Edits to a nanobody against a RelE/ParE family toxin

An arginine on a helix of the target lay within reach of all three CDR loops of the starting nanobody, with a second helix, strand residues and the target's N-terminus completing the site. The target was a type II toxin-antitoxin system RelE/ParE family toxin from a Dehalococcoidia bacterium. All structures and binding outcomes here were predicted by computer, and none was measured.

Target sequence: MLAEVRWTPFADSQYQALTRRFPRARAAIDGALRTIGVAGRQLPVAPNSGGLRTVETRRLASVPHLVLIFSEDSEGVFWVEEIRLLQRPAP

Starting nanobody: QVQLVESGGGLVQAGGSLRLSCVVSGSISSSSVMGWYRQAPGKQRELVAAIITEDNTLYVDSVKGRFTISKDNAKKTVYLQMNSLKPEDTADYFCNLRTYTYDTKNVWGQGTQVTVSS

Here is the predicted structure of the unmutated complex.
Amino acid sequence: MLAEVRWTPFADSQYQALTRRFPRARAAIDGALRTIGVAGRQLPVAPNSGGLRTVETRRLASVPHLVLIFSEDSEGVFWVEEIRLLQRPAP
Amino acid sequence: QVQLVESGGGLVQAGGSLRLSCVVSGSISSSSVMGWYRQAPGKQRELVAAIITEDNTLYVDSVKGRFTISKDNAKKTVYLQMNSLKPEDTADYFCNLRTYTYDTKNVWGQGTQVTVSS
């Protein structure tokens, strides 16, 4: 089932800062958003997280490697809660 | 702006076949997912099939083995081949383009009616 994906204010602020610093990260994040929308319910809930799931961005040259942390609400909408940097891009 | 135009609906006898087409005008992002939804009277619109890539497709269980979604990137067209049609497949069929970006967008066609007579 294809799901709607939305952003919390915190994750939105992180997105703006990250994509200002790394404009090419937009494509990597778009791919992760698609994974959430297409298959998010199939991803495991992290232990002791209160229902959080994660998806990593694809590894691309000169783009930071990120993980998106997301949740599902009672209406089946996915919410990006946080973005974390796993690896800075190679210079 | 992106627009979707469906065609191929009509009246068909049970056991028959139809092919729906959806032509996309405008730009299609690599993060887009296209699909077909249907809505029968008094029911909510439901996903029928979606195509992410030629090798990555989704189907609702009730149509698996009977319906095939495909695309022609050069023509910017998505197809739904519907075989072994049943009266319960009777519905308005809608093409959908969902673009997963920071500002996720949904675009819908106006629909094409499929009526399957017994």

Numbering is sequential along each chain and follows no antibody scheme. The arginine, target R34, initially met binder S30, V33, I52 and Y100. The binder's L47, A50 and R98 covered the target's N-terminus, while its Y102 reached across to target W7 and the helix bearing D12, Y15 and Q16. Each variant was made from, and compared with, the best design so far, called the baseline.

1. S32R put a long, positive side chain in CDR1, where the serine had only grazed target R34. Predicted affinity was lower. The new arginine also made little contact, so it may have brought like charges closer with nothing in return.

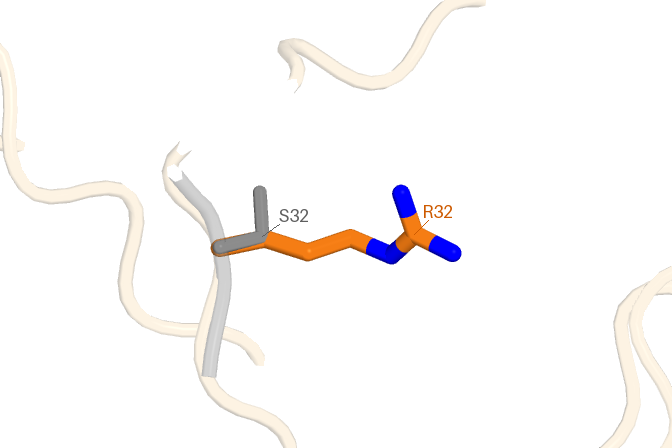
The S32R edit with no target residue near enough to draw; close-ups show the old side chain in gray, the new in orange and any target residues in blue. Each close-up shows one of several predicted models, with close polar atoms joined by dashes; the text counts only contacts that most of the models share.

2. Y100E replaced a CDR3 tyrosine that hydrogen-bonded to the backbone of target A3 and lay against V5, L33, R34 and G37. The variant was expected to be a far weaker binder. No reliable bound structure emerged. Glutamate probably could not reproduce the tyrosine's combination of ring packing and a hydrogen bond donor at the tip.

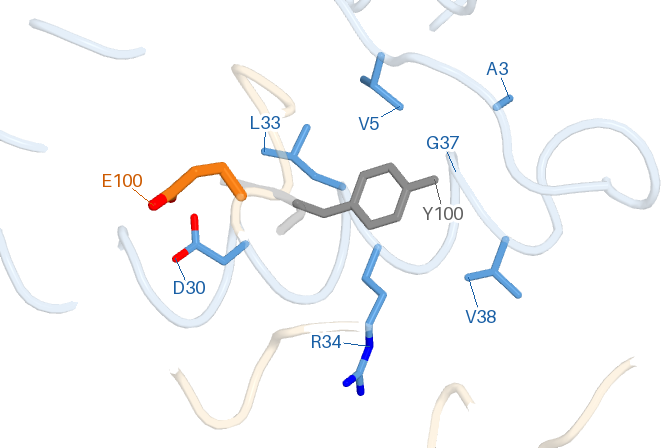
Y100E overlaid on the baseline pose, among target A3, V5, L33, R34 and G37.

3. T104I exchanged a CDR3 threonine, lightly touching target V5, for a larger, nonpolar residue. This lowered predicted affinity. The isoleucine did pack against V5, and binder R98 gained packing with target L2, so the contacts did not explain the loss.

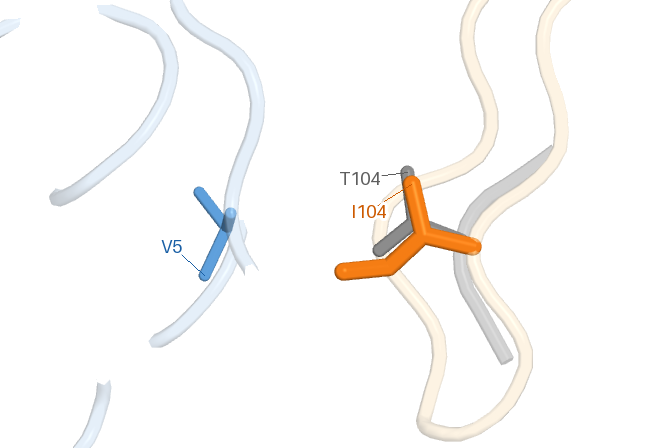
T104I beside target V5.

4. V33P altered the CDR1 valine that rested against target L2 and R34. Predicted affinity fell sharply, and the complex could not be modelled with confidence. Proline lacks a backbone NH and restricts the chain, so it may have disturbed the base of the loop as well as losing the valine's fit.

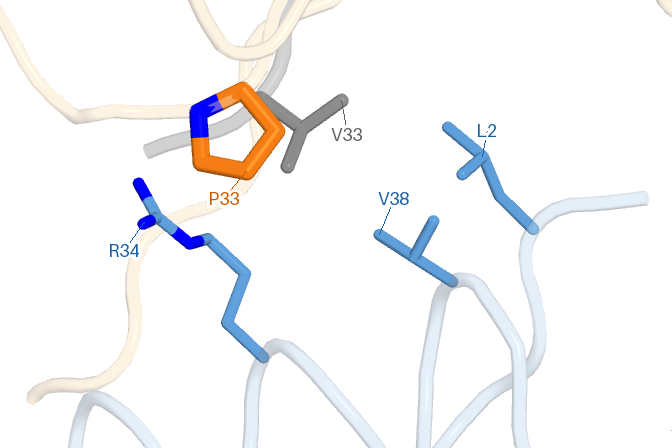
V33P superimposed on the baseline pose, with target L2, R34 and V38.

5. R98S shortened the CDR3 arginine that hydrogen-bonded to the backbone of target L2 and A3. A weaker binder was expected. Serine lost those bonds and scarcely reached L2, suggesting that length, positive charge or both were useful beside the target's N-terminal segment.

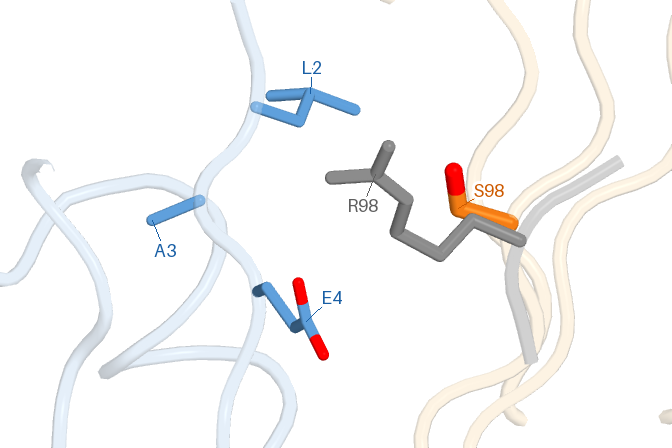
R98S near target L2, A3 and E4.

6. V33K put lysine in place of the valine touching target L2 and R34. Predicted affinity was much lower. There was no dependable pose to inspect, but a long, charged side chain plausibly fitted badly where a compact, nonpolar one had sat.

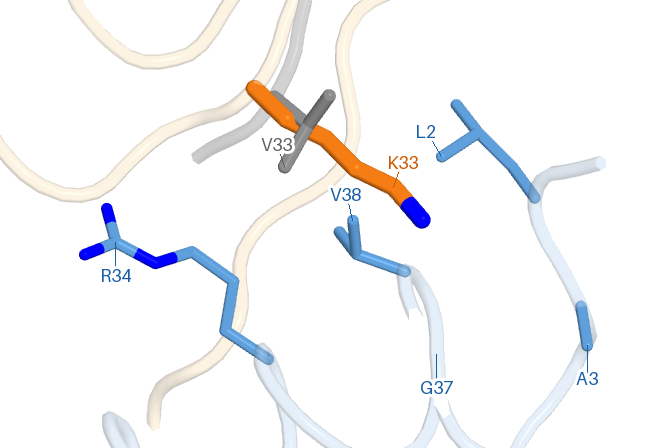
V33K overlaid on the baseline pose, with target L2, A3, R34, G37 and V38.

7. Y100G removed the side chain that linked the backbone of target A3 to the patch formed by V5, L33, R34 and G37. The result was expected to bind far more weakly, and its placement was uncertain. Glycine presumably left that patch uncovered and may also have loosened CDR3.

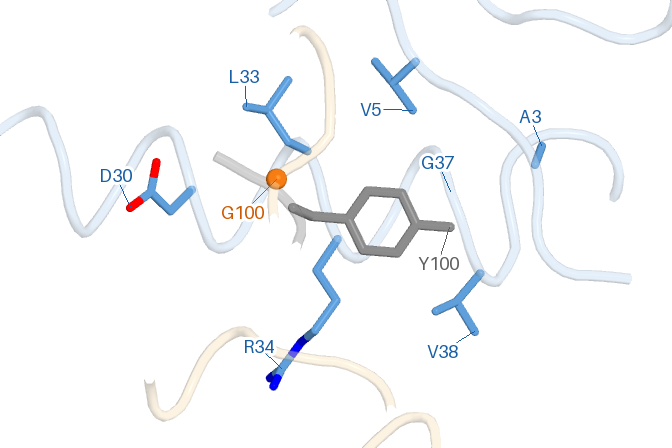
Y100G set on the baseline pose, with target A3, V5, L33, R34 and G37.

8. L58W enlarged a CDR2 leucine that only brushed target L2 and V38. Predicted affinity was higher, and this variant became the baseline. The tryptophan packed against target M1. Nearby, binder S32 and I52 gained backbone hydrogen bonds to target R34, which lost its bond to binder S30 and its packing with I52. The broad indole probably covered the methionine better, although the rearrangement around R34 may have contributed.

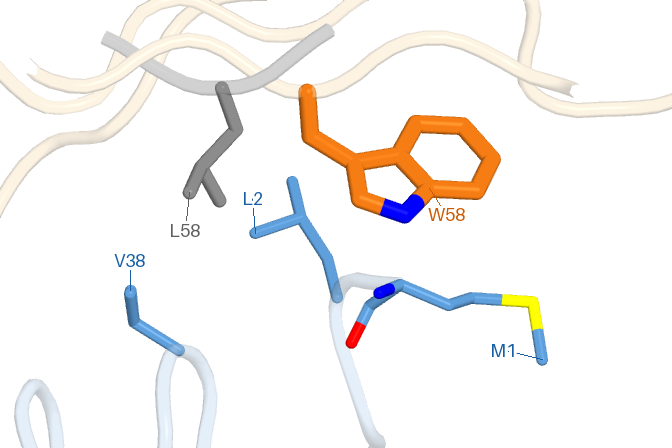
L58W with target M1, L2 and V38.

9. Y100S substituted a small hydroxyl-bearing residue for the tyrosine bonded to target A3 and seated on V5, L33, R34 and G37. Predicted affinity dropped steeply, and no trustworthy complex was obtained. Serine's hydroxyl was probably too close to its own backbone to reach A3, and it had no ring to fill the intervening space.

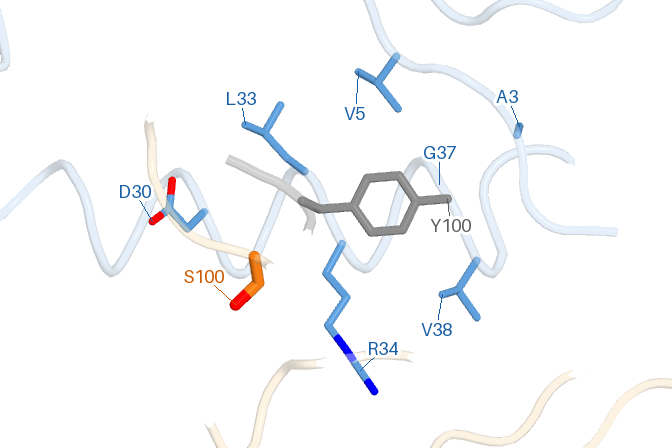
Y100S overlaid on the baseline pose, near target A3, V5, L33, R34 and G37.

10. S31H changed a CDR1 serine that, in this baseline, lightly touched target D30 and R34. The variant was expected to be a weaker binder. Histidine packed against D30 and binder Y102 gained a backbone hydrogen bond to target W7, but binder S32 lost its backbone bond to R34. The extra bulk may have shifted CDR1 out of a better arrangement.

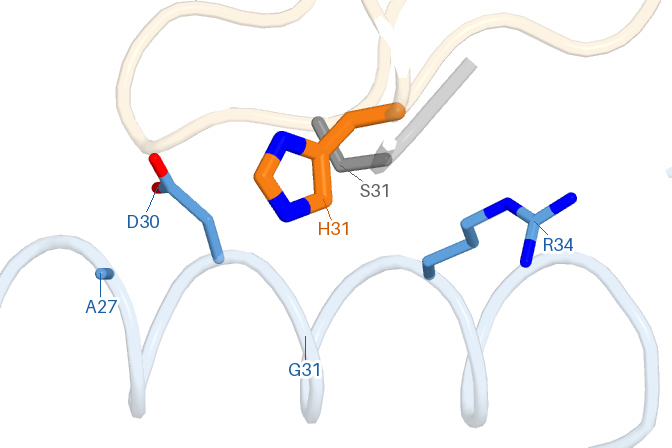
S31H alongside target A27, D30, G31 and R34.

11. Y100F removed just the hydroxyl from the tyrosine that bonded to the backbone of target A3 and covered V5, L33, R34 and G37. Predicted affinity was far lower, with no convincing pose. Since the ring remained, this pointed to the hydroxyl's hydrogen bond as important. Taken with the serine variant, it suggested that the site needed both the donor and a ring to position it.

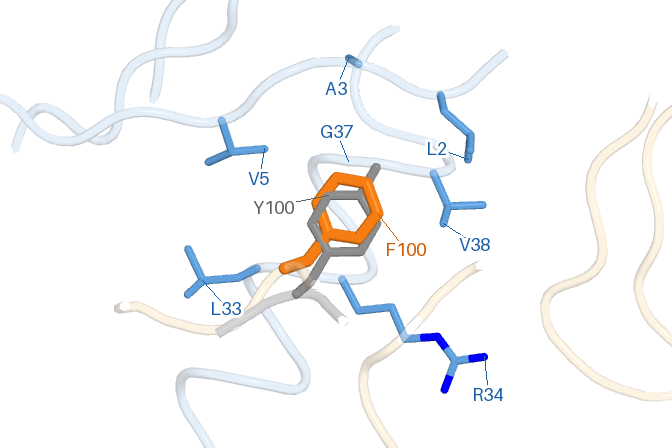
Y100F among target L2, A3, V5, L33, R34 and G37.

12. Y102M replaced the CDR3 tyrosine that lay against target W7, D12 and Y15 and hydrogen-bonded to D12 and Q16. A much weaker binder was predicted. Methionine kept the packing partners but lost the hydrogen bonds. Elsewhere, binder L47 and A50 came off target L2, the backbone bond to target R34 passed from binder S32 to S30, and binder S31 settled against target D30. A flexible chain with no donor probably anchored this end poorly, letting the whole interface shift.

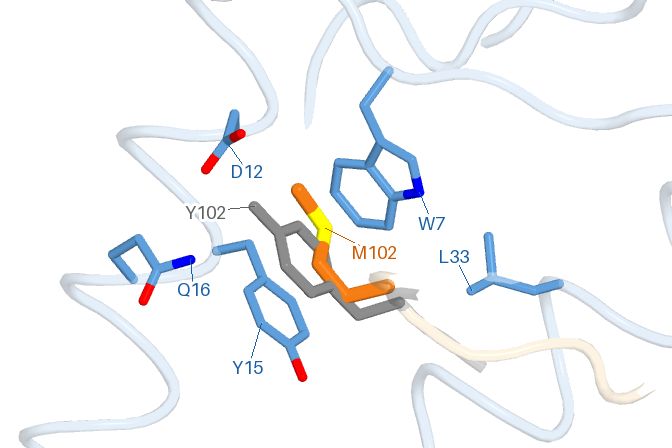
Y102M with target W7, D12, Y15 and Q16.

13. R98K kept the positive charge of the CDR3 arginine, which at this stage hydrogen-bonded to the backbone of target A3. Predicted affinity rose, and the edit was carried forward with L58W. Lysine lost that bond and only grazed target L2, while binder S31 gained packing against target D30. These contacts did not readily explain the gain. Given the serine result, a long but slimmer cation may simply have fitted better.

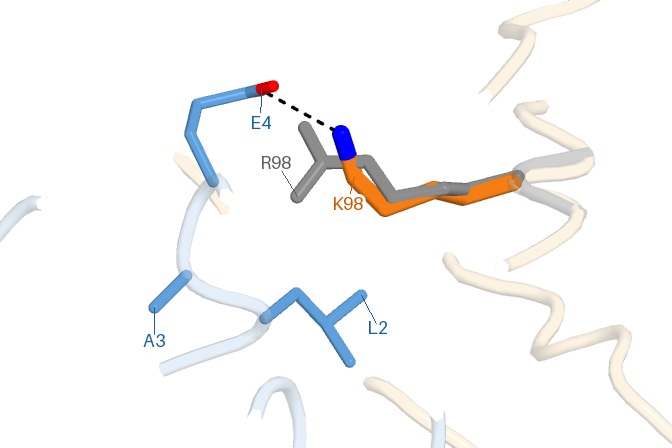
R98K beside target L2, A3 and E4.

14. T53D introduced a negative charge at a CDR2 position with no persistent target contact. The variant was expected to be a stronger binder and became the new baseline. The aspartate formed a salt bridge with target R34. That was the likely source of the gain, since it gave a charged partner to an arginine the binder had held through packing and backbone hydrogen bonds.

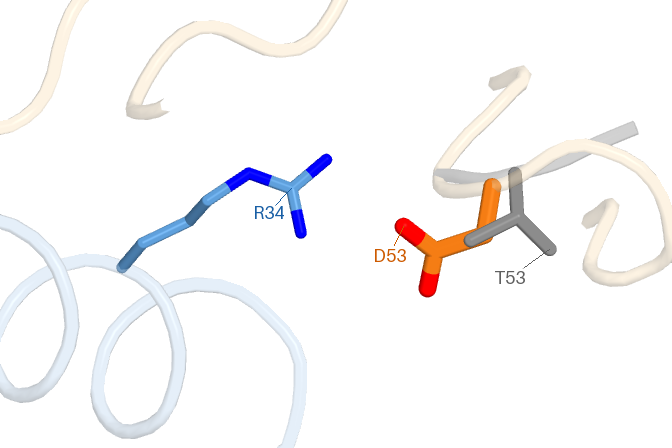
T53D and target R34.

15. T101V swapped a hydroxyl for a methyl on the CDR3 threonine resting against target D30. Predicted affinity went down. Valine still touched D30, and binder T104 gained packing with target E4 and hydrogen bonds to the V5 backbone, but binder Y102 lost its bond to target Q16. That loss, or a nonpolar group beside a carboxylate, may have outweighed the additions.

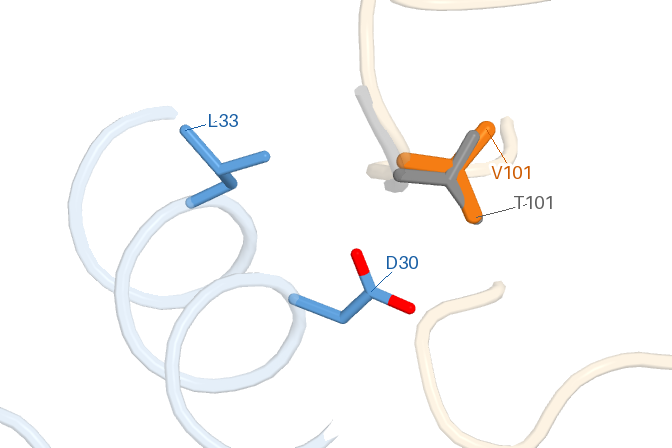
T101V next to target D30 and L33.

16. V33E placed an acid at the CDR1 valine that contacted target L2 and R34. Binding was expected to be far weaker, and the nanobody could not be placed reliably. With lysine and glutamate both faring badly, the position seemed to call for compact, nonpolar packing, even with an arginine next to it.

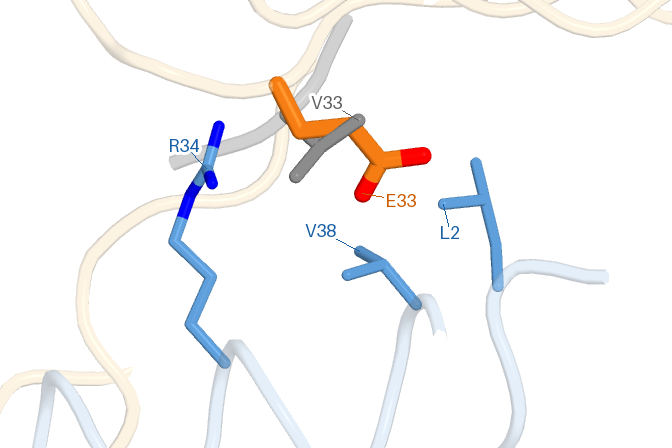
V33E superimposed on the baseline pose, with target L2, R34 and V38.

17. S30T added a methyl to a CDR1 serine that by now only skimmed target R34. Predicted affinity was essentially unchanged, and the baseline kept serine. Threonine made the same marginal contact, probably because the position lay at the rim of the interface.

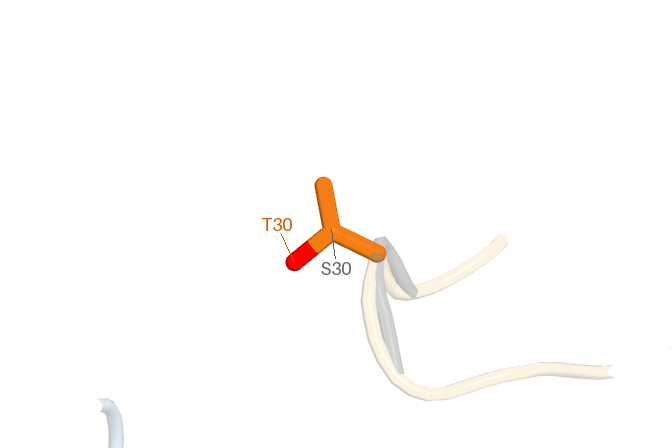
S30T, with no target residue close enough to be drawn.

18. Y102W enlarged the aromatic residue that packed with target W7, D12 and Y15 and hydrogen-bonded to D12 and Q16. The variant was expected to bind about as well as the baseline, which kept tyrosine. Tryptophan preserved the packing and the D12 bond, lost the Q16 bond and gained a backbone bond to W7. Unlike methionine, it offered a flat ring with a donor, which appeared to be enough.

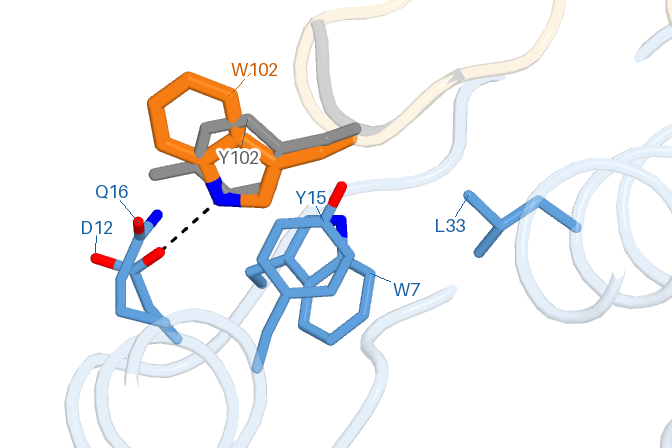
Y102W with target W7, D12, Y15 and Q16.

The best design overall was T53D/L58W/R98K. Its predicted affinity was far higher than that of the starting nanobody, and its interface was modelled with confidence.

Final nanobody: QVQLVESGGGLVQAGGSLRLSCVVSGSISSSSVMGWYRQAPGKQRELVAAIIDEDNTWYVDSVKGRFTISKDNAKKTVYLQMNSLKPEDTADYFCNLKTYTYDTKNVWGQGTQVTVSS

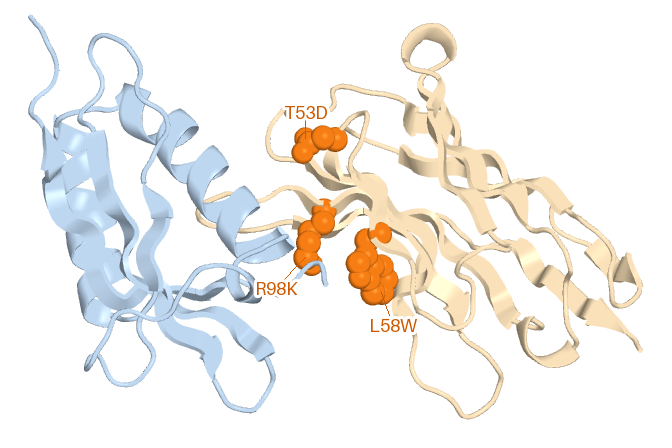
The whole final complex, with the target pale blue, the binder pale orange and the side chains of T53D/L58W/R98K as orange spheres.

Against this target, the predictions favor a binder anchored by CDR3 aromatics that can also donate hydrogen bonds. Position 100 prefers tyrosine, covering target V5, L33, R34 and G37 while bonding to the A3 backbone. Position 102 accepts tyrosine or tryptophan against target W7, D12 and Y15. A compact valine suits binder position 33, against target L2 and R34. Around this core, the predictions favor tryptophan at 58 over target M1, aspartate at 53 paired with target R34, and a long cation at 98, with lysine ahead of arginine.

They argue against charge or proline at binder position 33, loss of either ring or hydroxyl at 100, methionine at 102 and serine at 98. The small polar residues at 31, 32, 101 and 104 were predicted to do better than the bulkier or more hydrophobic replacements tried, even when those added contacts, while position 30 took serine or threonine about equally well.